The target here is a flavodoxin-like domain-containing protein from bacteria, and the sequence may be only one domain of it. Domains of this family typically hold a flavin cofactor.

Target sequence: MKKILITYYSRTATTKKVAEILAEKLGADIEEIKDTVDRKGAKGYLISGRDATLRKLTVLEKSEKNLQDYDLAIIGTPIWSWNMSVPVRTYLHDHKGEFPEVAFFCTMGGSGDERAFREMGEIIGKQPVATLTLKTVEVVKNLAGERIDEFVGELN

The binder is a 79-residue minibinder, and this is where it started:

Starting binder sequence: NDEEEKEALIEEFREALEEVLDEDDVEEVLEMMRSTKSLKELLELLEGFFVGHDDPDDDDDYFPLRRIFRIWRRYKRRQ

Backbone model:
């Protein structure tokens, strides 16, 4: 039986919703990546876009789960400025060398998933065994079930 | 001409950003915008904020973002 950890960052709860659905379907442990920077509101939106564009890092709260206890890590990110979110970029850098087999998912307004997944794999030095891209509208309208099930099937 | 339009776009963004961000954050965004080599490159970078980015929360203060989006769209339409 594969032991799975889902880690994710979510500014507006869309990525969180996907992570929670995946955790239930997979029987996975789940942990939120928590940023020390406040990213709410119009200010947070603009700062997040700037920081992602510049590939900045942030300072995260300490992780409680140990990646080395798991056979698969699933990492979820919203897309910011065509790429992964700054907290996820930081998480991958902070834990480089600690990842087991990986899979990635993202939520996006329109595009950026391919660049994000490529750079995520480059940071940790591993290609994902599966990826899942969902648009925010699909998640909000509960239209993502089939694509989520396909991703879950790819993990077996 | 493109350089004049690029500088005009940056100045309009400054005015809108100052309503939302403090001075240091505004200047960093503007420096990012100035680092692009052309108006086309700048418009593409800014597209990341509006198309290549997760949507705002329903509870976010949407009106300041609408102003910035409208500025970007106006310059993009001229291209």
């Amino acid at each position: 039986m594969k032991k799975i950890l889902i880690t994710y960052y979510s500014r507006t709860a869309t990525t969180k919703k996907v992570a929670e659905i995946l955790a239930e379907k997979l029987g996975a442990d789940i942990e939120e990546i928590k940023d020390t920077v406040d990213r709410k509101g119009a200010k947070g939106y603009l700062i997040s876009g700037r920081d992602a564009t510049l590939r900045k890092l942030t300072v995260l709260e300490k992780s409680e789960k140990n990646l080395q206890d798991y056979d698969l890590a699933i990492i979820g990110t919203p897309i910011w400025s065509w790429n992964m979110s700054v907290p996820v970029r930081t998480y991958l850098h902070d834990h480089k060398g600690e990842f087991p087999e990986v899979a990635f998912f993202c939520t996006m307004g329109g595009s950026g998933d391919e660049r994000a997944f490529r750079e995520m794999g480059e940071i940790i030095g591993k290609q994902p065994v599966a990826t899942l891209t969902l648009k925010t509208v699909e998640v909000v309208k509960n239209l993502a079930g089939e694509r989520i099930d396909e991703f879950v099937g790819e993990l077996n | 001409n493109d350089e004049e339009e690029k500088e005009a776009l940056i100045e309009e963004f400054r005015e809108a950003l100052e309503e939302v961000l403090d001075e240091d954050d505004v200047e960093e965004v503007l420096e990012m915008m100035r680092s692009t080599k052309s108006l086309k490159e700048l418009l593409e970078l800014l597209e990341g904020f509006f198309v290549g980015h997760d949507d705002p929360d329903d509870d976010d203060d949407y009106f300041p973002l609408r102003r910035i989006f409208r500025i970007w769209r106006r310059y993009k339409r001229r291209q």

The site centers on the target helix running from A42 to L54, with loops around it. It mixes three characters: basic side chains (R11, K43, R50, K56), aromatic ones (Y45, W80, W82), and greasy or small patches such as L46, I47, G41 and the G109–S111 loop. In the starting model, binder helix 1 and the loop after it laid L17, V20 and L21 against the target helix. Helix 2 pointed D25 and E28 at R50, the G52–D57 loop ran along W80 and its neighbors, and helix 4 added D60, L65 and I68. Both the structures and the binding outcomes below were computed, not measured, so any of them could be wrong. Each variant is compared with the incumbent, meaning the best design up to that point.

The first variant carried L21→Y and D60→H. L21, in the loop after helix 1, nestled against the target's K43, L46 and I47. D60, on helix 4, formed a salt bridge with R11 and touched G41. The complex with the L21→Y, D60→H binder was likely much looser than with the incumbent, which stayed in place. The model gave no trustworthy placement for either new side chain, so the contacts can't explain the drop. One possibility is that tyrosine, bulkier than leucine and partly polar, fit poorly in a greasy spot.

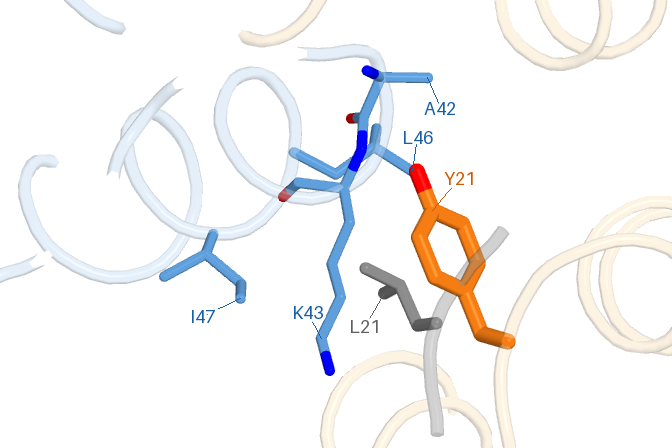
L21→Y in the binder near target residues A42, K43, L46 and I47, with the old side chain gray, the new one orange and the target's residues blue. Dashes in these pictures mark polar contacts in a single prediction; only those that persist from model to model count as bonds in the text.

Next came D22→Y with E28→I. D22 only grazed the target's K43 from its loop, while E28, on helix 2, lay against R50 and made salt bridges with R50 and K56. Compared with the incumbent, this pair was predicted to produce far looser binding, so neither mutation was kept. I28 still rested on R50, but Y22 found no lasting contact. Isoleucine has no charge to offer two basic residues, which probably hurt, though the pair was never split.

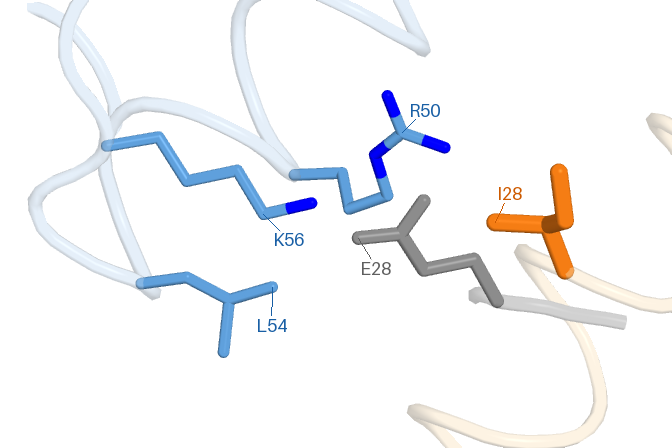
E28→I in the binder near target residues R50, L54 and K56.

The following variant combined E28→Y with H53→I. E28 had the same salt bridges as before. H53, in the loop after helix 3, touched the target's Y45, S48 and W80, and its side chain hydrogen-bonded to the backbone of S81. Benchmarked against the incumbent, the variant ranked far lower for predicted binding and was dropped. Y28 reached R50, L54 and K56, with a hydrogen bond to K56, and I53 kept Y45 and W80 but lost the bond to S81. Extra contact at position 28 apparently didn't make up for the missing negative charge, although H53→I may share the blame.

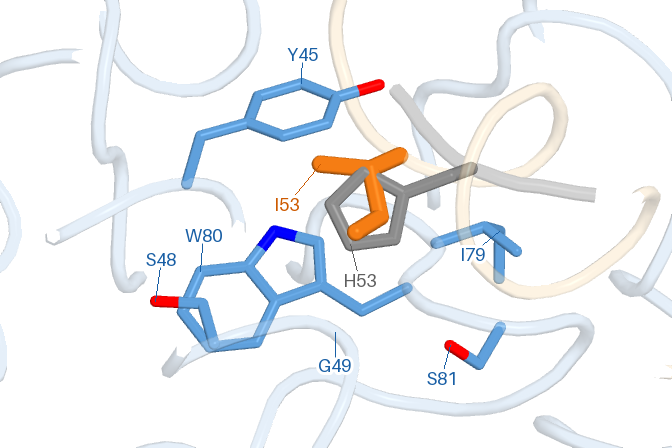
H53→I in the binder near target residues Y45, S48, G49, I79, W80 and S81.

Then F49→L and D60→T were tried together. F49, near the end of helix 3, touched the target's G49 and R50, and its backbone hydrogen-bonded to Y45. D60 still had its salt bridge with R11. The interface after these two mutations was plausibly as stable as before, and the incumbent stayed as it was. L49 kept the backbone bond and the contact with G49 but let go of R50, while T60 held nothing steadily. Leucine is also hydrophobic, which may be why it was tolerated. The D60 salt bridge looked dispensable here, unless one change masked the other.

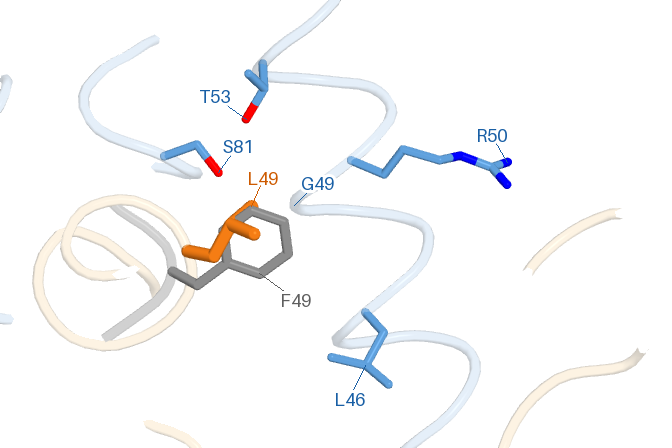
F49→L in the binder near target residues L46, G49, R50, T53 and S81.

E28→L and I68→V were the next pair. E28 was still bridging R50 and K56, and I68, on helix 4, sat against the target's L46. With both mutations in the binder, the complex was expected to be far less stable, so the incumbent didn't change. L28 touched R50 without any salt bridge, and V68 lost its hold on L46. The likely reason is again the lost charge at position 28, but the shorter side chain at 68 could have contributed.

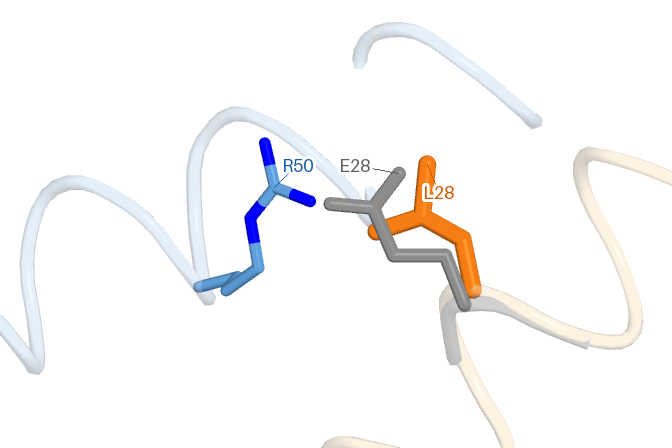
E28→L in the binder near target residue R50, with the old binder laid onto the new pose.

Another variant made two small changes, D54→E and D61→N. D54, in the loop after helix 3, touched the target's P78, hydrogen-bonded to T136, and shared a backbone-to-backbone bond with I79. D61, on helix 4, just brushed A42. For the D54→E, D61→N mutant, target binding was predicted to be enhanced, and both mutations were carried forward into a new incumbent. E54 kept the I79 bond and gained a salt bridge with R11, hydrogen bonds to T12 and W80, and contact with W80, while giving up T136. N61 did no more than D61 had. Glutamate has the same charge as aspartate on a longer side chain, which probably let it reach R11.

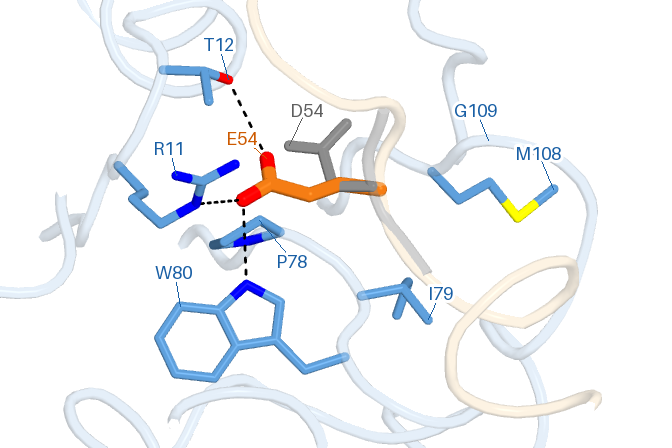
D54→E in the binder near target residues R11, T12, P78, I79, W80, M108 and G109.

On that new incumbent, L45→A was paired with V51→T. L45, on helix 3, leaned on the target's T53. V51, at the end of the same helix, skimmed W82, G110 and S111. The complex with this binder was likely much looser than with the incumbent, and both mutations were discarded. A45 no longer held T53, T51 skimmed the same residues as before, and E54 lost its contacts with W80. Alanine is much smaller than leucine and probably left a gap, though V51→T wasn't tested separately.

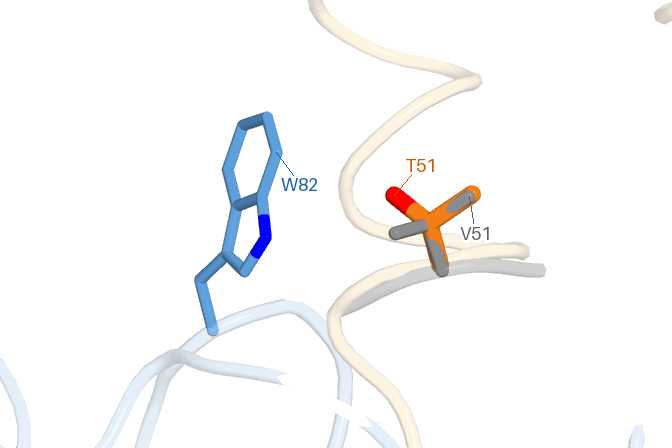
V51→T in the binder near target residue W82.

M32→L and G52→E followed. M32, on helix 2, covered the target's R50, T53 and L54. G52, in the loop after helix 3, made backbone-to-backbone hydrogen bonds with S81 and W82. Compared with the incumbent, the pair was predicted to produce looser binding, and it wasn't adopted. L32 kept R50 and T53, whereas E52 lost both backbone bonds and merely skirted M108 and G109. H53 also lost its bond to S81, and E54 its salt bridge with R11. A large charged side chain in place of glycine may have pushed the loop out of position.

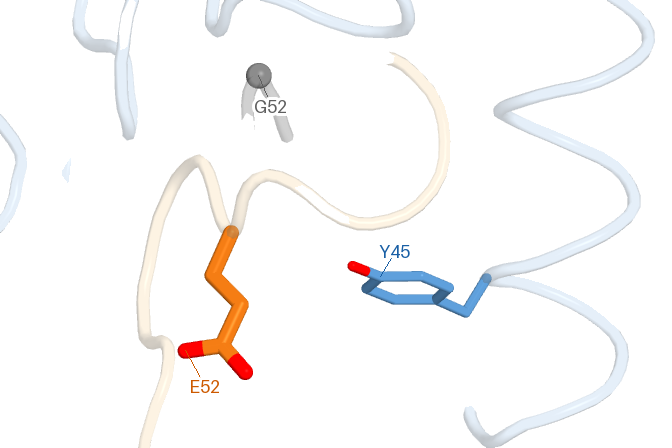
G52→E in the binder near target residue Y45, with the old binder laid onto the new pose.

The next variant had V29→W and N61→E. V29, on helix 2, touched the target's R50, and N61 only brushed A42. Benchmarked against the incumbent, it ranked higher for predicted binding, so both mutations were carried forward. W29 still touched R50, and its side chain added a hydrogen bond to the backbone of L46. E61 formed a salt bridge with R11, bonded to the backbone of G41 and rested against that glycine. A negative charge near R11 is a sensible gain, and so is a larger aromatic at 29, but the two arrived together and can't be ranked.

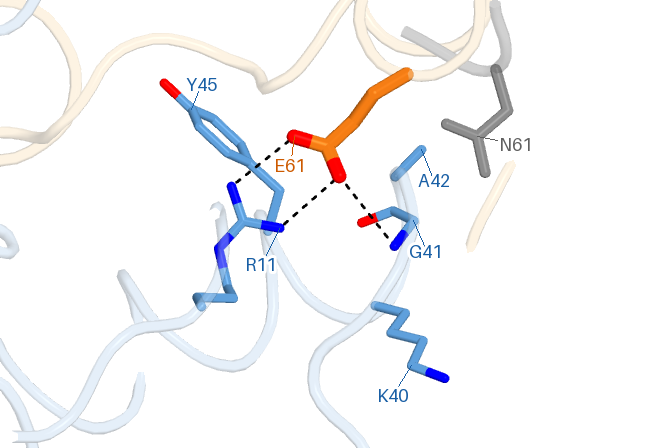
N61→E in the binder near target residues R11, K40, G41, A42 and Y45.

V51→Y and D57→E were then tested on the updated incumbent. V51 was still only skimming the target's W82, G110 and S111, and D57, in the loop before helix 4, touched T12. The interface after these mutations was plausibly as stable as before, so neither was taken up. Y51 skimmed the same three residues and E57 still touched T12. With the local contacts unchanged, an even result isn't surprising.

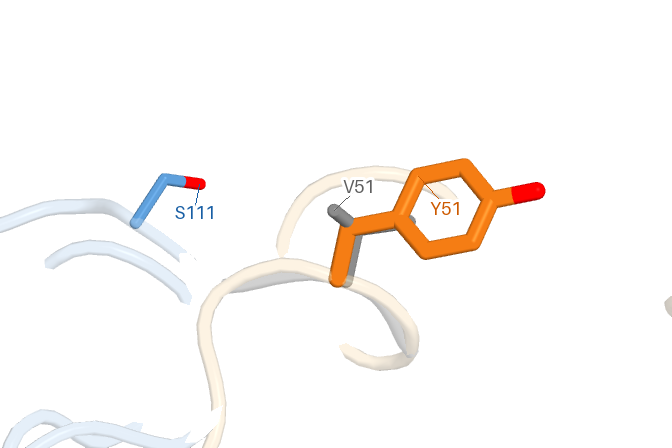
V51→Y in the binder near target residue S111.

E61→M came with F69→E. E61 had its salt bridge with the target's R11 and its bond to the G41 backbone, and F69, further along helix 4, touched Y45. Assuming both mutations, the complex was expected to be about as stable as before, and the incumbent was left alone. Neither M61 nor E69 kept a steady contact, but D60 picked up a salt bridge with R11 and touched Y45. That neighboring acid may have covered for the charge lost at 61.

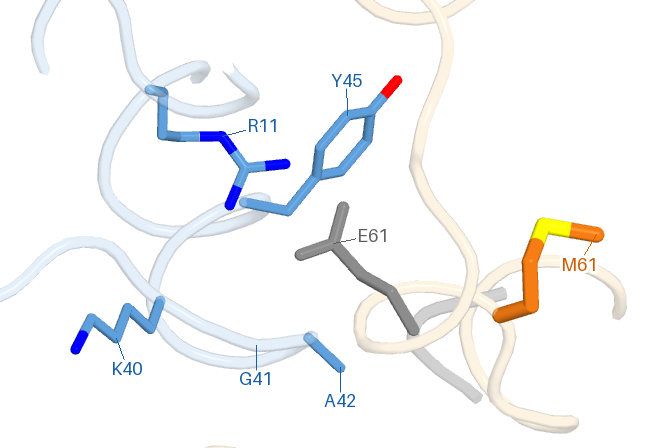
E61→M in the binder near target residues R11, K40, G41, A42 and Y45.

L21→W and D25→Q made the next variant. L21 lay against the target's K43, L46 and I47. D25, on helix 2, touched I47 and bonded to R50 through both a salt bridge and its backbone. For this mutant, target binding was predicted to be strongly diminished, and the incumbent stood. W21 touched the same three residues, but Q25 only grazed K43, and E61 lost its bonds to R11 and G41. Glutamine is neutral and can't form a salt bridge with R50, a likely part of the loss. The bulk of tryptophan may be another.

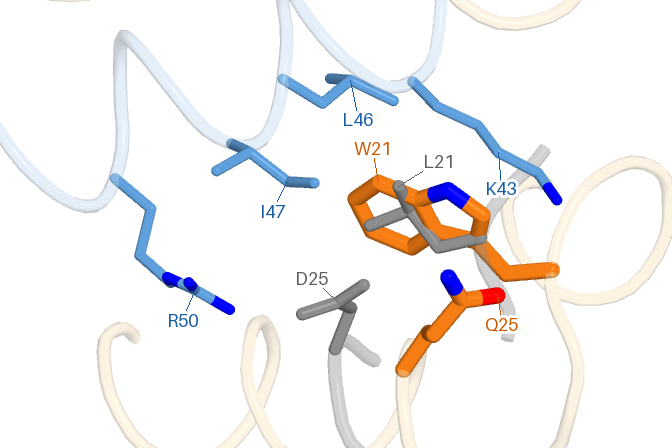
L21→W and D25→Q in the binder near target residues K43, L46, I47 and R50.

After that, M32→D was combined with E61→D. M32 was covering the target's R50, T53 and L54, and E61 was holding R11 and G41. The complex was likely much looser than with the incumbent, so both were rejected. D32 gained a salt bridge with R50 but gave up T53 and L54, and D61 only brushed A42. Swapping a greasy side chain for a small charged one probably cost more than the new salt bridge returned, though the change at 61 clouds the reading.

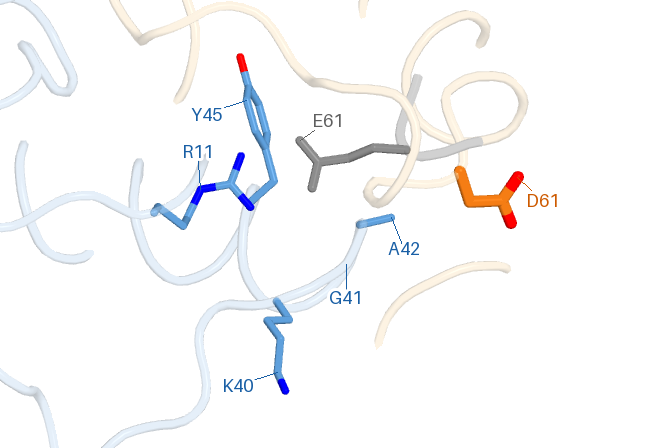
E61→D in the binder near target residues R11, K40, G41, A42 and Y45.

E54→Q and I68→K were tried next. E54 had a salt bridge with the target's R11, a hydrogen bond to and contact with W80, and backbone bonds to Y45 and I79. I68 sat against L46. Compared with the incumbent, the pair was predicted to produce far looser binding, and neither was kept. Q54 lost all of those contacts and touched only G109, K68 held nothing steadily, and E61 lost R11 as well. Glutamine is nearly the size of glutamate but uncharged, so the missing charge is a fair suspect, alongside a lysine placed where a greasy residue had been.

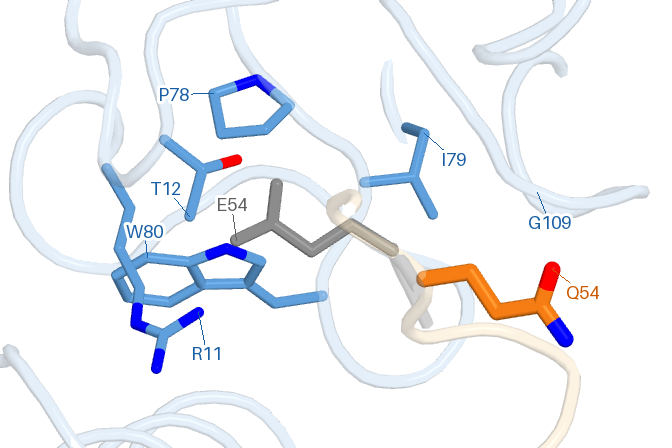
E54→Q in the binder near target residues R11, T12, P78, I79, W80 and G109.

Then E28→F was paired with L65→E. E28 was bridging the target's R50 and K56, although its charge also lay close to the like-charged D51. L65, on helix 4, sat against A42, Y45 and L46. Benchmarked against the incumbent, the variant ranked far lower for predicted binding and went no further. F28 touched R50, L54 and K56, while E65 kept only Y45. The pair removed a charge facing basic residues and put one into a greasy contact, and either could plausibly have hurt.

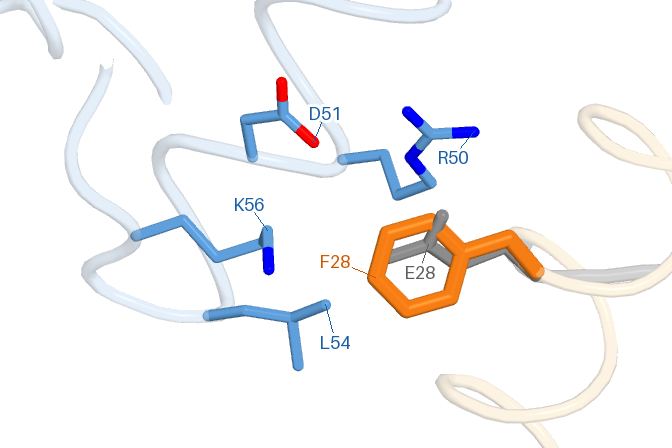
E28→F in the binder near target residues R50, D51, L54 and K56.

A gentler change at the same position, E28→Q, came with M32→L. The old residues were the E28 that bridged R50 and K56 and the M32 that covered R50, T53 and L54. The interface after these mutations was plausibly less stable, and the incumbent held. Q28 still touched R50 and hydrogen-bonded to K56, and L32 covered the same three residues as methionine. Losing the full charge at 28 is the simplest explanation, but E61 also lost its salt bridge with R11.

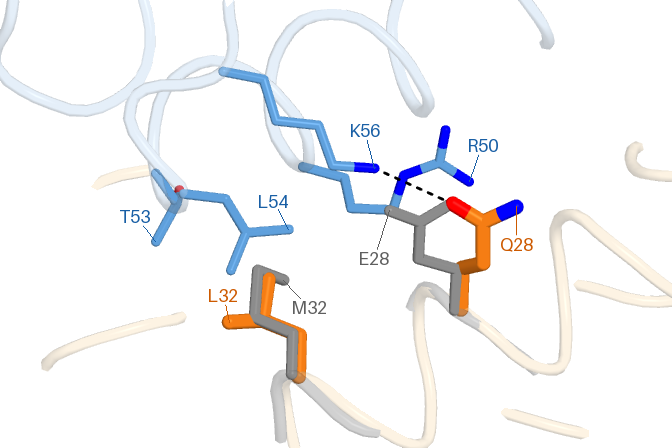
M32→L and E28→Q in the binder near target residues R50, T53, L54 and K56.

W29→Y and E61→D were next. W29 touched the target's R50 and bonded to the backbone of L46, and E61 was holding R11 and G41. With both mutations, the complex was expected to be less stable, so they were set aside. Y29 touched L46 and R50 without the hydrogen bond, and D61 held nothing steadily. D60 did form a salt bridge with R11, yet that didn't rescue the variant. Aspartate's shorter side chain may not have reached, and the smaller ring at 29 may also have mattered.

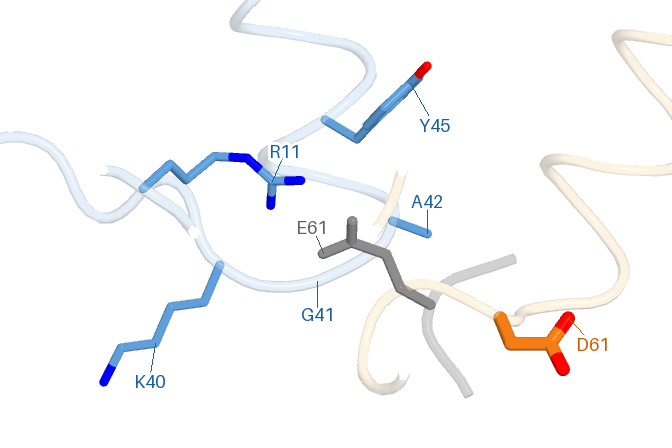
E61→D in the binder near target residues R11, K40, G41, A42 and Y45.

Another variant joined M32→L with E61→Q. M32 still covered the target's R50, T53 and L54, and E61 still had its salt bridge with R11 and its bond to G41. For this mutant, target binding was predicted to be diminished, and the incumbent remained. L32 touched the same residues as methionine, whereas Q61 kept only its contact with G41. Neutral glutamine can't form the salt bridge with R11, and here D60 didn't step in as it had with E61→M.

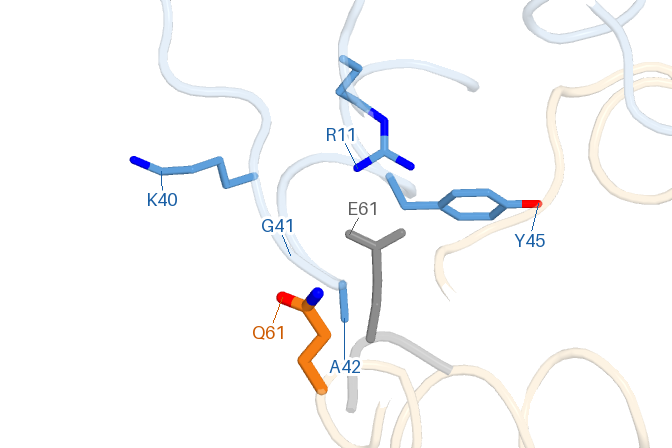
E61→Q in the binder near target residues R11, K40, G41, A42 and Y45.

The last variant carried F49→W and G52→D. F49 now touched the target's Y45, L46 and G49, and G52 had its backbone bonds to S81 and W82. The complex was likely looser than with the incumbent, so neither mutation was adopted. W49 gained contact with S48, W80 and S81 and bonded to the backbone of Y45, and D52 bonded to the backbone of G109 and G110. However, the G52 backbone bonds were gone, and E54 lost its salt bridge with R11, as it had with G52→E. The new contacts apparently didn't repay that.

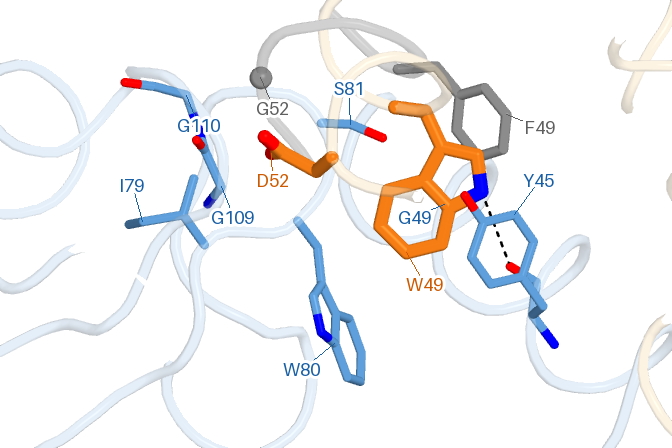
F49→W and G52→D in the binder near target residues Y45, G49, I79, W80, S81, G109 and G110.

That left the incumbent with V29→W, D54→E and, by way of asparagine, D61→E as the best design overall. It was predicted to bind far better than the starting binder.

Final binder sequence: NDEEEKEALIEEFREALEEVLDEDDVEEWLEMMRSTKSLKELLELLEGFFVGHEDPDDDDEYFPLRRIFRIWRRYKRRQ

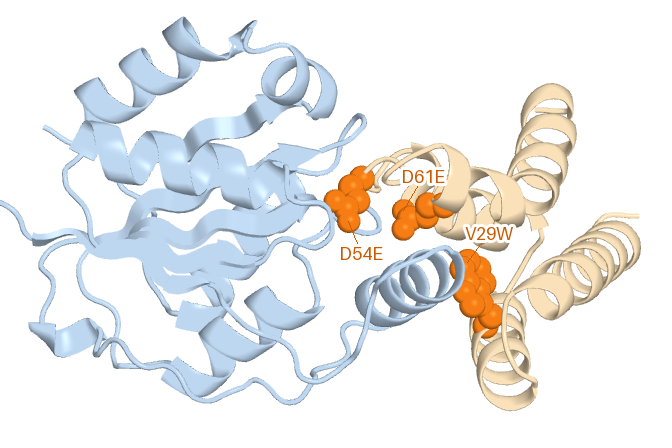
The whole final complex, with the target pale blue, the binder pale orange and the side chains that differ from the start shown as orange spheres.

So what does this target want? Above all, the predictions favor acids facing its basic residues. Position 28 should stay glutamate, opposite R50 and K56: every replacement, whether greasy, aromatic or merely neutral, came out worse, though always with a partner mutation. D25 appears to do a similar job at R50, on the strength of a single paired test.

Around R11, the predictions favor glutamate at 54 and 61. Aspartate was the weaker choice at 54, and at 61 both aspartate and glutamine turned up only in losing pairs. Methionine at 61 broke even when D60 took over the salt bridge, so position 61 has some slack. D60 itself could become threonine at no clear cost.

Against the target helix, the binder needs greasy side chains of the right size. Leucine suits 21, where tyrosine and tryptophan both went with large losses. Keep leucine at 45 and 65 and isoleucine at 68, and avoid shrinking them or giving them a charge. Methionine looks best at 32, since leucine there was in a losing pair each time, even when its contacts matched. Tryptophan is favored at 29.

In the loop, keep glycine at 52, because both acids tried there cost the backbone bonds to S81 and W82. H53 is also worth keeping, on thinner evidence. Positions 51, 57 and 69 look more forgiving, as does leucine at 49, so they are reasonable places to experiment. None of the mutations was tested alone, so treat these as leanings rather than rules.